Interviewer: Which surface of the target does this minibinder cover?

Designer: The target is a T2SS/T4P/T4SS family ATPase from Staphylococcus carnosus. The binder's first and fourth helices lie across a target helix, the loop that follows it and the start of the chain. All structures and binding effects here are computed and would need confirming by experiment.

Interviewer: The target sequence is: MKRLLDTILTDAISKNVSDIHFIPIEKEVIIKFRIHDDLINYDNIEILTYLKLLTFMKFQAVLDVSNYHQAQSGQTTFKHQKLYNLRVSTLPLSLGIESCVIRLSPQYFYQDTDRDGPKHFYHLMNKKQGLILFTGPTGVL

The starting binder is: SERRRRLYVYRRMRDIYRSDDPAERRAIYEELAALFRDDAELADLLRRHLDAVNDGDGDDEAFDIFARFVPALPRAERRAAQ

The two are predicted to dock like this:
């Protein structure tokens, strides 16, 4: 499962994919990549392979692996050249089957040398991107 | 709640799987083993999970043991509640 997921994530990163969709249809699961406004087919896998992969994704994102009845969302990280934040979201369908979406975003530290007075100020800001928005005109985001 | 405890246990098993430090793996394992010392099935699965992670011969064996642990934990909780 680790190698399969790593392959999918690495391929998604190489194509600048923002979201990976796992869409179960009967005995197979369609994997689609979102690139900007387009949702393109990447691959299909068998449902039994997906059920193992889904449990592995829940394991990595610290979701309740025994819950198939409620939508869940959690986070993990993946390193490929740089560190990515992965948001794993599951949505129950029917008969204990779930769809899944992985949202990828680069994890980074915002550094602005114009604001590089005491560096501990940037540590105090380093929680979410939203906290950065209250800084000066050039760094107003 | 039993759900919150399950999530904690699954998270700590993931921490064993992701750790590169054998001493850290062992410390987490001992924490979990203390929780389940009276359940032979869960105790055996936890030990085998640690051994598979430490062996390092495949990423799937440790996860396959975890996948067996997942349904076993709520079954053990129901037994303890009777």
């Amino acid at each position: 499962m680790k190698r399969l997921l790593d392959t999918i994530l690495t391929d998604a990163i190489s194509k600048n994919v923002s979201d990976i969709h796992f869409i179960p249809i009967e005995k197979e699961v369609i994997i689609k990549f979102r690139i900007h406004d387009d949702l393109i087919n990447y691959d299909n896998i068998e449902i039994l392979t997906y059920l193992k992969l889904l449990t592995f994704m829940k394991f990595q994102a610290v979701l309740d692996v025994s819950n198939y009845h409620q939508a869940q969302s959690g986070q993990t990280t993946f390193k490929h050249q740089k560190l990515y934040n992965l948001r794993v979201s599951t949505l129950p369908l029917s008969l204990g089957i779930e769809s899944c979406v992985i949202r990828l975003s680069p994890q980074y530290f915002y550094q602005d040398t114009d604001r590089d007075g005491p560096k501990h100020f940037y540590h105090l800001m380093n929680k979410k991107q939203g906290l950065i928005l209250f800084t000066g005109p050039t760094g107003v985001l | 709640s039993e759900r919150r405890r399950r999530l904690y246990v699954y998270r700590r098993m993931r921490d064993i799987y992701r750790s590169d430090d054998p001493a850290e793996r062992r410390a987490i394992y001992e924490e979990l083993a203390a929780l389940f010392r009276d359940d032979a099935e869960l105790a055996d699965l936890l030990r085998r999970h640690l051994d598979a992670v430490n062996d390092g011969d495949g990423d799937d064996e440790a996860f396959d043991i975890f996948a067996r642990f997942v349904p076993a934990l709520p079954r053990a909780e129901r037994r303890a509640a009777q």

The first substitution is F63H. The binder's Phe63, in helix 4, rests against the target's Met1, Thr55, Phe56 and Phe59. Would you keep the variant or drop it?

Designer: Drop it; predicted binding suffers. The variant has no reliable pose. Histidine is smaller and more polar, so it probably suits this largely hydrophobic patch poorly.

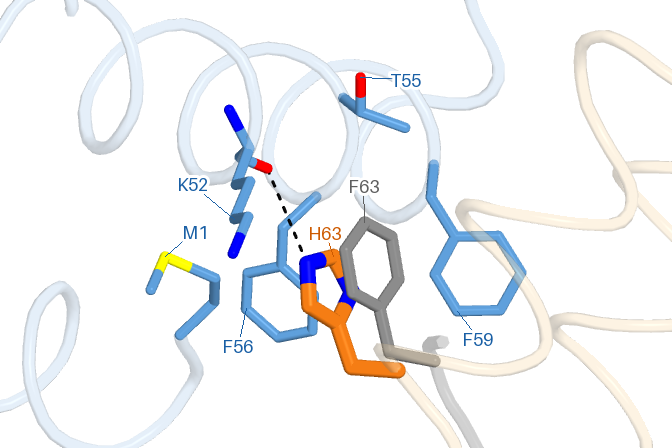
F63H beside the target's Met1, Thr55, Phe56 and Phe59, with the old side chain gray, the new one orange and target residues blue. In every panel, a dashed line is a polar contact in that particular model; the description keeps to bonds found in a majority of the models.

Interviewer: The binder's Arg18, in helix 1, hydrogen bonds to the target's Gln60. In what direction, if any, would R18H move binding?

Designer: Downward, in the prediction. No convincing complex forms, perhaps because histidine lacks the reach to replace that bond.

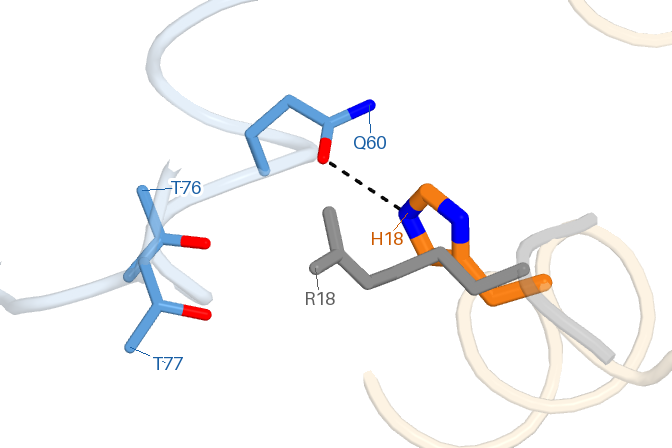
R18H near the target's Gln60, Thr76 and Thr77.

Interviewer: Arg11, on the same helix, lies against the target's Val62. So if I introduce R11E, does binding go down?

Designer: Yes, it is predicted to drop, and the placement becomes uncertain. Glutamate offers valine less hydrocarbon, and its charge may be unwelcome near the target's Asp64.

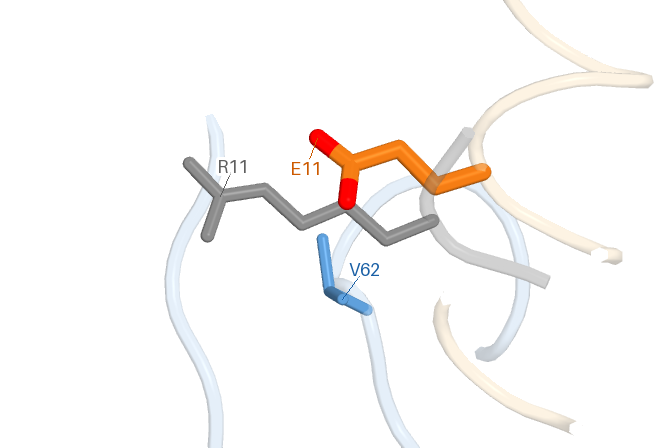
R11E beside the target's Val62.

Interviewer: The binder's Arg14, also in helix 1, touches the target's Phe59, Gln60 and Val62 and hydrogen bonds to the Gln60 backbone. What verdict would you give R14S?

Designer: Unfavourable; computed binding goes down. There is no dependable pose to inspect, but serine seems too short to supply either the packing or the bond.

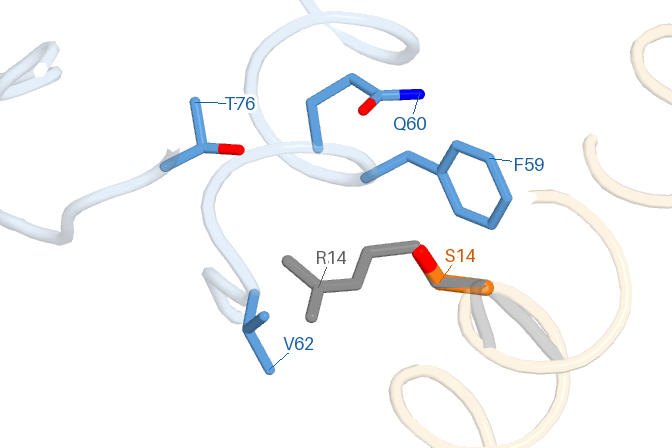
R14S laid onto the earlier design's pose, with the target's Phe59, Gln60, Val62 and Thr76.

Interviewer: Back to the binder's Arg18 and its bond to the target's Gln60. Would you keep R18Q?

Designer: I would drop it; binding is expected to weaken. The binder finds no clear position. Glutamine can donate hydrogen bonds, so arginine's length or charge probably matters too.

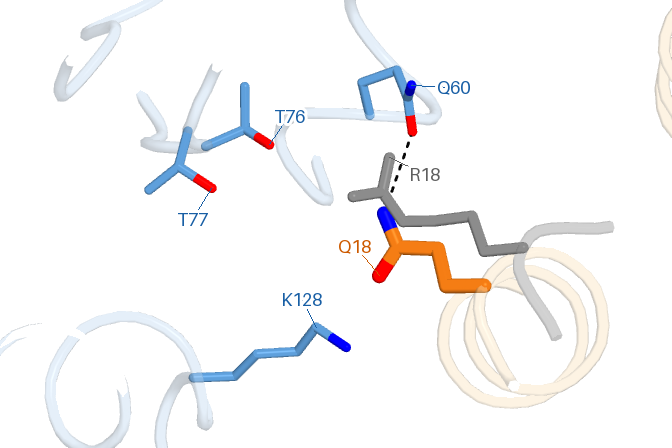
R18Q near the target's Gln60, Thr76 and Thr77.

Interviewer: And R18Y, putting a ring in place of that same Gln60 partner? Which way does binding move?

Designer: The prediction is downward, again without a trustworthy pose. Tyrosine is long but rigid. All these replacements suggest a need for arginine's flexible reach and charged tip.

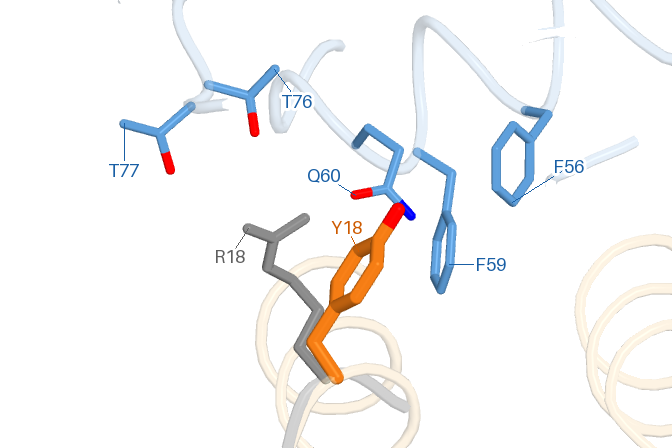
R18Y laid onto the earlier design's pose, with the target's Phe56, Phe59, Gln60, Thr76 and Thr77.

Interviewer: The binder's Pro74, in helix 4, makes no lasting contact with the target. If I introduce P74L, does binding go down?

Designer: No, predicted binding rises greatly, and this becomes the parent sequence. Leu74 meets the target's Ser66. In helix 1, Arg6 gains a salt bridge to the target's Asp64, and Tyr10 a hydrogen bond to Ser66. Removing proline may regularise helix 4 and seat both helices better against the loop.

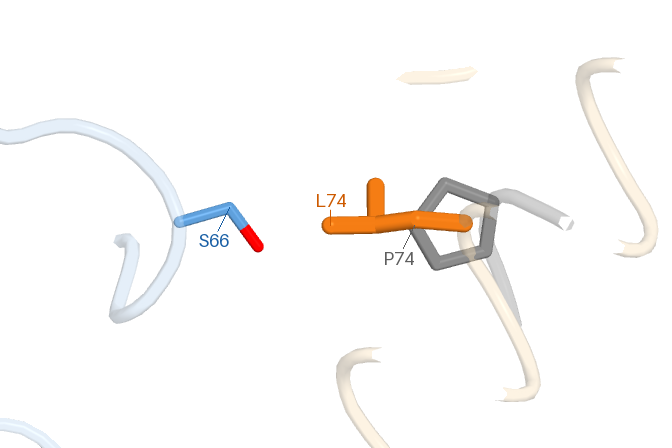
P74L beside the target's Ser66, with the old binder laid onto the new pose.

Interviewer: The binder's Tyr17, in helix 1, sits against the target's Phe56 and Phe59. What is your verdict on Y17L?

Designer: Strongly unfavourable; modelled binding falls a long way, and no pose is credible. Leucine is hydrophobic, but probably cannot match the fit of tyrosine's flat ring against those phenylalanines.

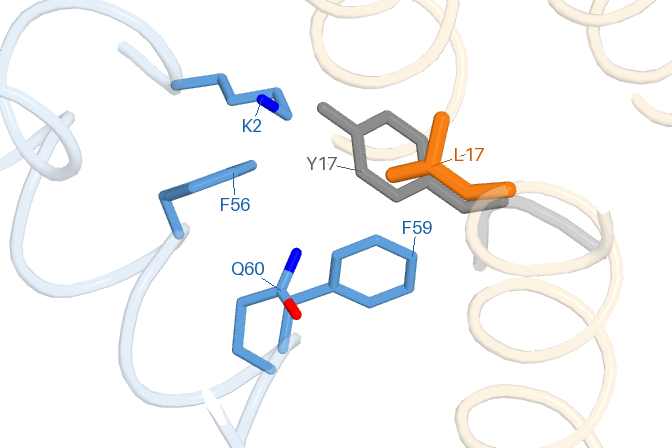
Y17L near the target's Lys2, Phe56, Phe59 and Gln60.

Interviewer: The binder's Asp60, in helix 4, hydrogen bonds to the backbone of the target's Met1. Would you keep or drop D60N?

Designer: Drop it; predicted binding declines. Asn60 makes the same bond, so the contacts don't explain the loss. The negative charge may help near the target's Lys2 and Arg3.

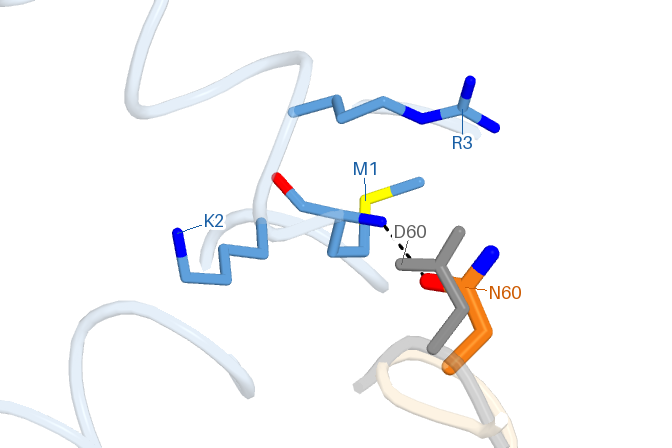
D60N near the target's Met1, Lys2 and Arg3.

Interviewer: The binder's Tyr10 touches the target's Val65 and hydrogen bonds to Ser66. In what direction would Y10F move binding?

Designer: No direction; the estimate stays about level, so the parent sequence stands. Phe10 keeps the Val65 contact and loses the bond, suggesting the hydroxyl adds little.

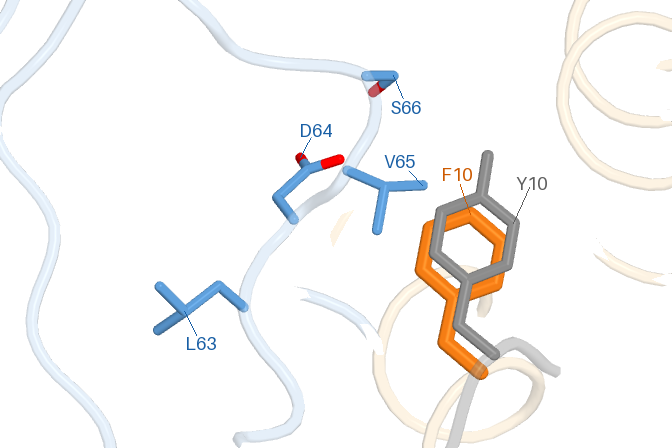
Y10F along the target's loop from Leu63 to Ser66.

Interviewer: The binder's Arg6 has that salt bridge to the target's Asp64. So with R6A, does binding go down?

Designer: Yes, it is predicted to drop sharply. Ala6 makes no stable contact, and the binder's Leu74 also leaves the target's Ser66. Arginine may help hold this end of the binder against the loop.

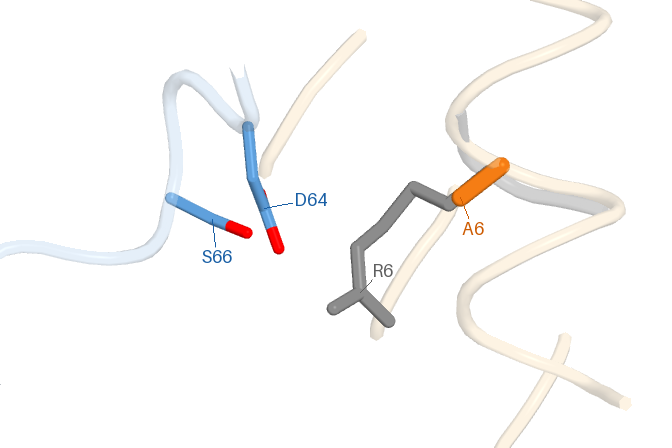
R6A near the target's Asp64 and Ser66.

Interviewer: What verdict would you give Y10Q, again replacing the tyrosine that meets the target's Val65 and Ser66?

Designer: Favourable; computed binding goes up, and Y10Q joins P74L in the parent sequence. Gln10 hydrogen bonds to the target's Val65 backbone, and the binder's Arg6 gains a bond to Ser66. A slim amide probably suits the exposed backbone better than either ring. Leu74 loses its Ser66 contact, so that touch may not be the main benefit of P74L.

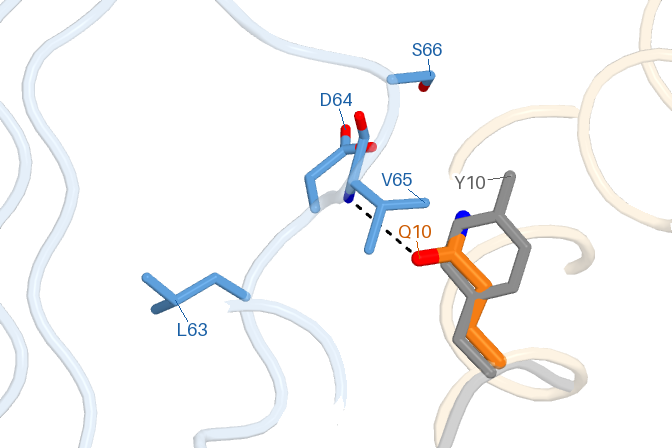
Y10Q along the target's loop from Leu63 to Ser66.

Interviewer: The binder's Phe66, in helix 4, contacts the target's Phe59 and Val65. Would you keep F66M?

Designer: No; predicted binding suffers badly. Met66 retains only Phe59. The binder's Gln10 gains contacts with the target's Phe59, Leu63 and Val65, but Tyr17 loses Phe59, and Arg14 loses a hydrogen bond it makes to the target's Thr76 in the parent sequence. The rigid ring probably bridges the target's helix and loop while supporting its neighbours.

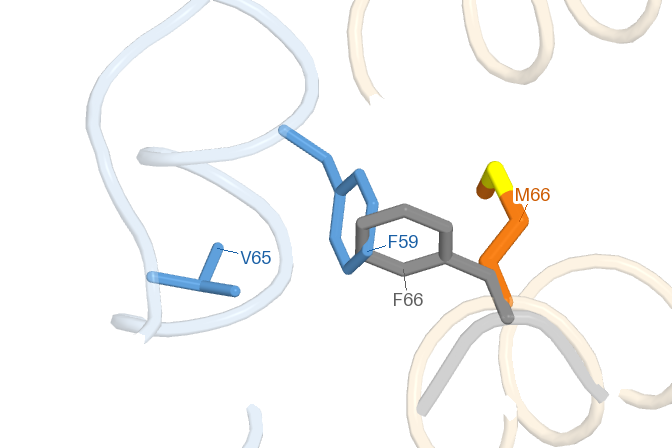
F66M beside the target's Phe59 and Val65.

Interviewer: Returning to the binder's Tyr17, against the target's Phe56 and Phe59, which way would Y17W move binding?

Designer: Steeply downward, by the prediction. Trp17 keeps both partners and adds the target's Lys2 and Gln60, while the binder's Gln10 gains contacts with Leu63 and Val65. Those additions don't explain a loss. Since leucine also fares badly, the site may need tyrosine's particular shape or its hydroxyl.

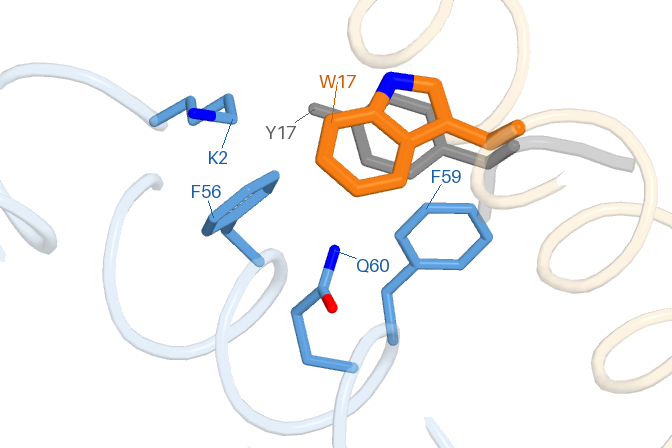
Y17W near the target's Lys2, Phe56, Phe59 and Gln60.

Interviewer: The binder's Gln10 bonds to the target's Val65 backbone. If I introduce Q10R, does binding go down?

Designer: Yes, the expected drop is large, with no well-defined pose. The position accommodates neutral rings, so bulk alone is an unlikely cause. Another positive charge among the binder's Arg6, Arg11 and Arg14 may be the trouble.

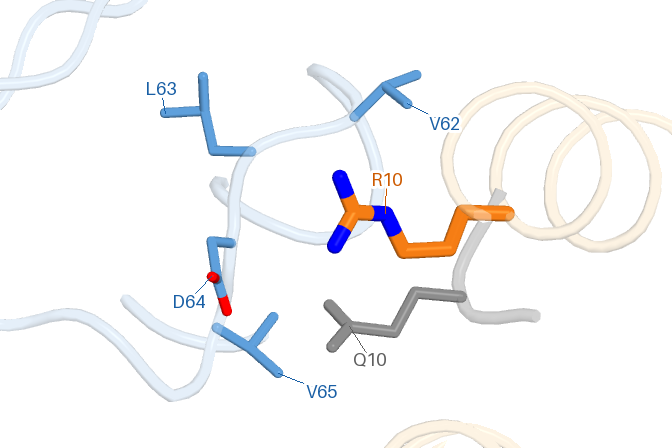
Q10R along the target's loop from Val62 to Val65.

Interviewer: The binder's Arg14 lies across the target's Phe59, Gln60 and Val62, bonding to the Gln60 backbone and Thr76. Your verdict on R14F?

Designer: Very unfavourable; predicted binding plunges, and the complex is poorly determined. Phenylalanine's ring cannot make those hydrogen bonds. Taken with serine, this suggests the position needs both a long stem and a polar tip.

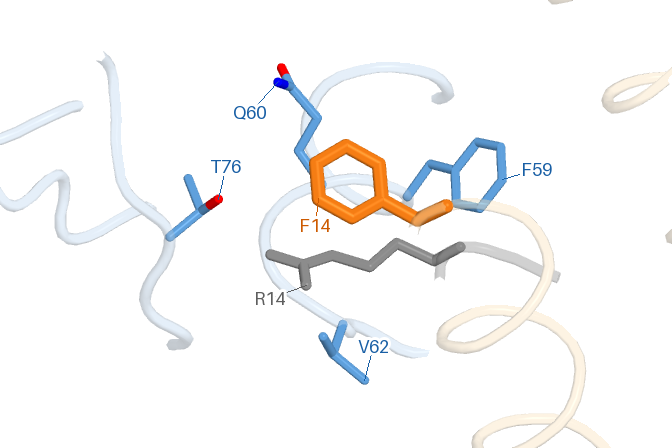
R14F near the target's Phe59, Gln60, Val62 and Thr76.

Interviewer: The binder's Ala67, in helix 4, has no regular partner on the target. Would you keep or drop A67L?

Designer: Keep it; modelled binding improves, so the parent sequence now carries P74L+Y10Q+A67L. Leu67 reaches the target's Lys52 and Thr55, and the binder's Phe63 also meets Lys52. Gln10 adds a bond to the target's Leu63 backbone and leans on Val65, while Arg6 gives up its Ser66 bond. Leucine probably fills spare room against lysine's hydrocarbon stem and threonine's methyl group.

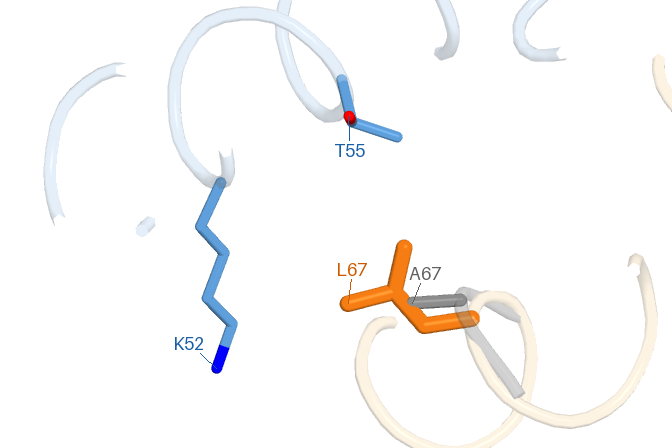
A67L beside the target's Lys52 and Thr55.

Interviewer: The binder's Phe63 now touches the target's Met1, Lys52, Thr55, Phe56 and Phe59. In what direction would F63A move binding?

Designer: Far downward, as computed. Ala63 reaches only Phe56. The parent sequence's salt bridge from the binder's Asp64 to the target's Lys52 disappears, as does the bond from Arg18 to the target's Thr76. The binder's Arg6 and Leu74 regain Ser66, apparently without compensating. Together with histidine, this points to Phe63 as a large hydrophobic anchor.

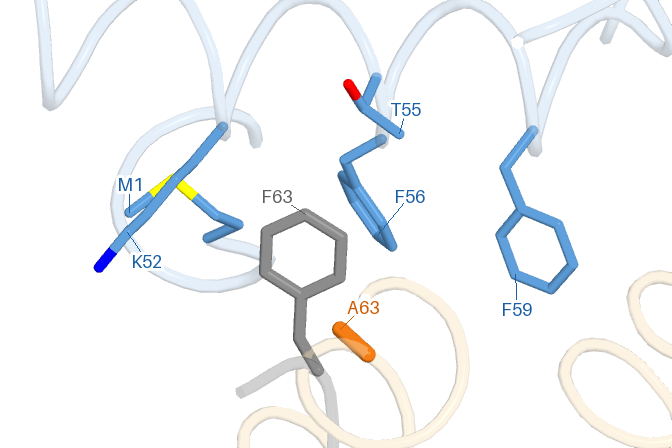
F63A near the target's Met1, Lys52, Thr55, Phe56 and Phe59.

Interviewer: The binder's Met13, in helix 1, only grazes the target's Phe59. So if I introduce M13F, does binding go down?

Designer: No, predicted binding holds roughly steady, and the parent sequence keeps methionine. Phe13 is just as peripheral, which probably explains the result. The binder's Arg6 loses its salt bridge to the target's Asp64 at no evident net cost, so that bridge alone may not explain the R6A penalty.

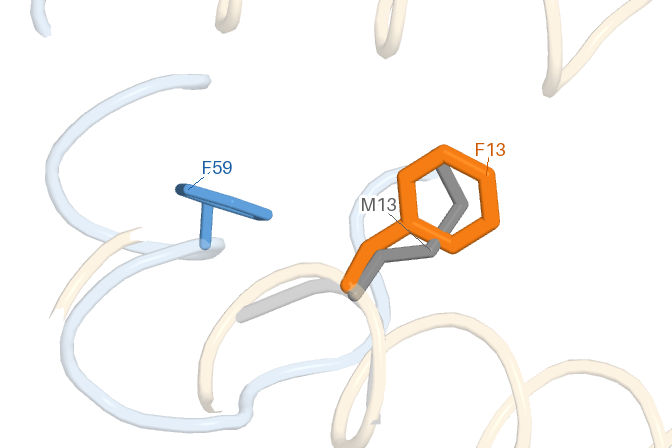
M13F near the target's Phe59.

Interviewer: Which design comes out best overall?

Designer: P74L+Y10Q+A67L, which has a confidently modelled interface and is predicted to bind far better than the start. Its sequence is: SERRRRLYVQRRMRDIYRSDDPAERRAIYEELAALFRDDAELADLLRRHLDAVNDGDGDDEAFDIFLRFVPALLRAERRAAQ

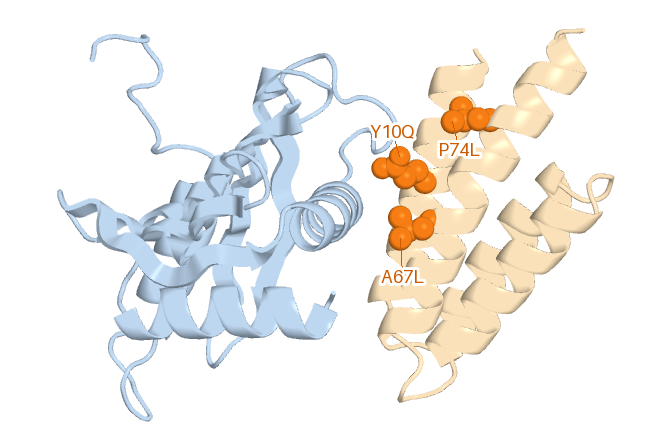
The whole final complex, with the target pale blue, the binder pale orange and the side chains that differ from the start as orange spheres.

Interviewer: What does this target want from a binder?

Designer: The predictions favour aromatic cover for the hydrophobic patch around the target's Phe56 and Phe59, supplied by the binder's Tyr17, Phe63 and Phe66. Leu67 extends that cover to the target's Lys52 and Thr55, and leucine is preferred to proline at binder position 74.

Around that core, they favour long polar side chains. The binder's Arg14 and Arg18 reach the target's Gln60 and nearby strand, Arg11 covers Val62, Arg6 faces Asp64, and a neutral Gln10 bonds to the loop backbone. The binder's Asp60 is preferred to asparagine at the start of the target chain.

They argue against shrinking the core aromatics, enlarging Tyr17 to tryptophan, replacing those arginines or adding another at position 10. Extra contacts alone do not guarantee better predicted binding; shape and charge appear to matter just as much.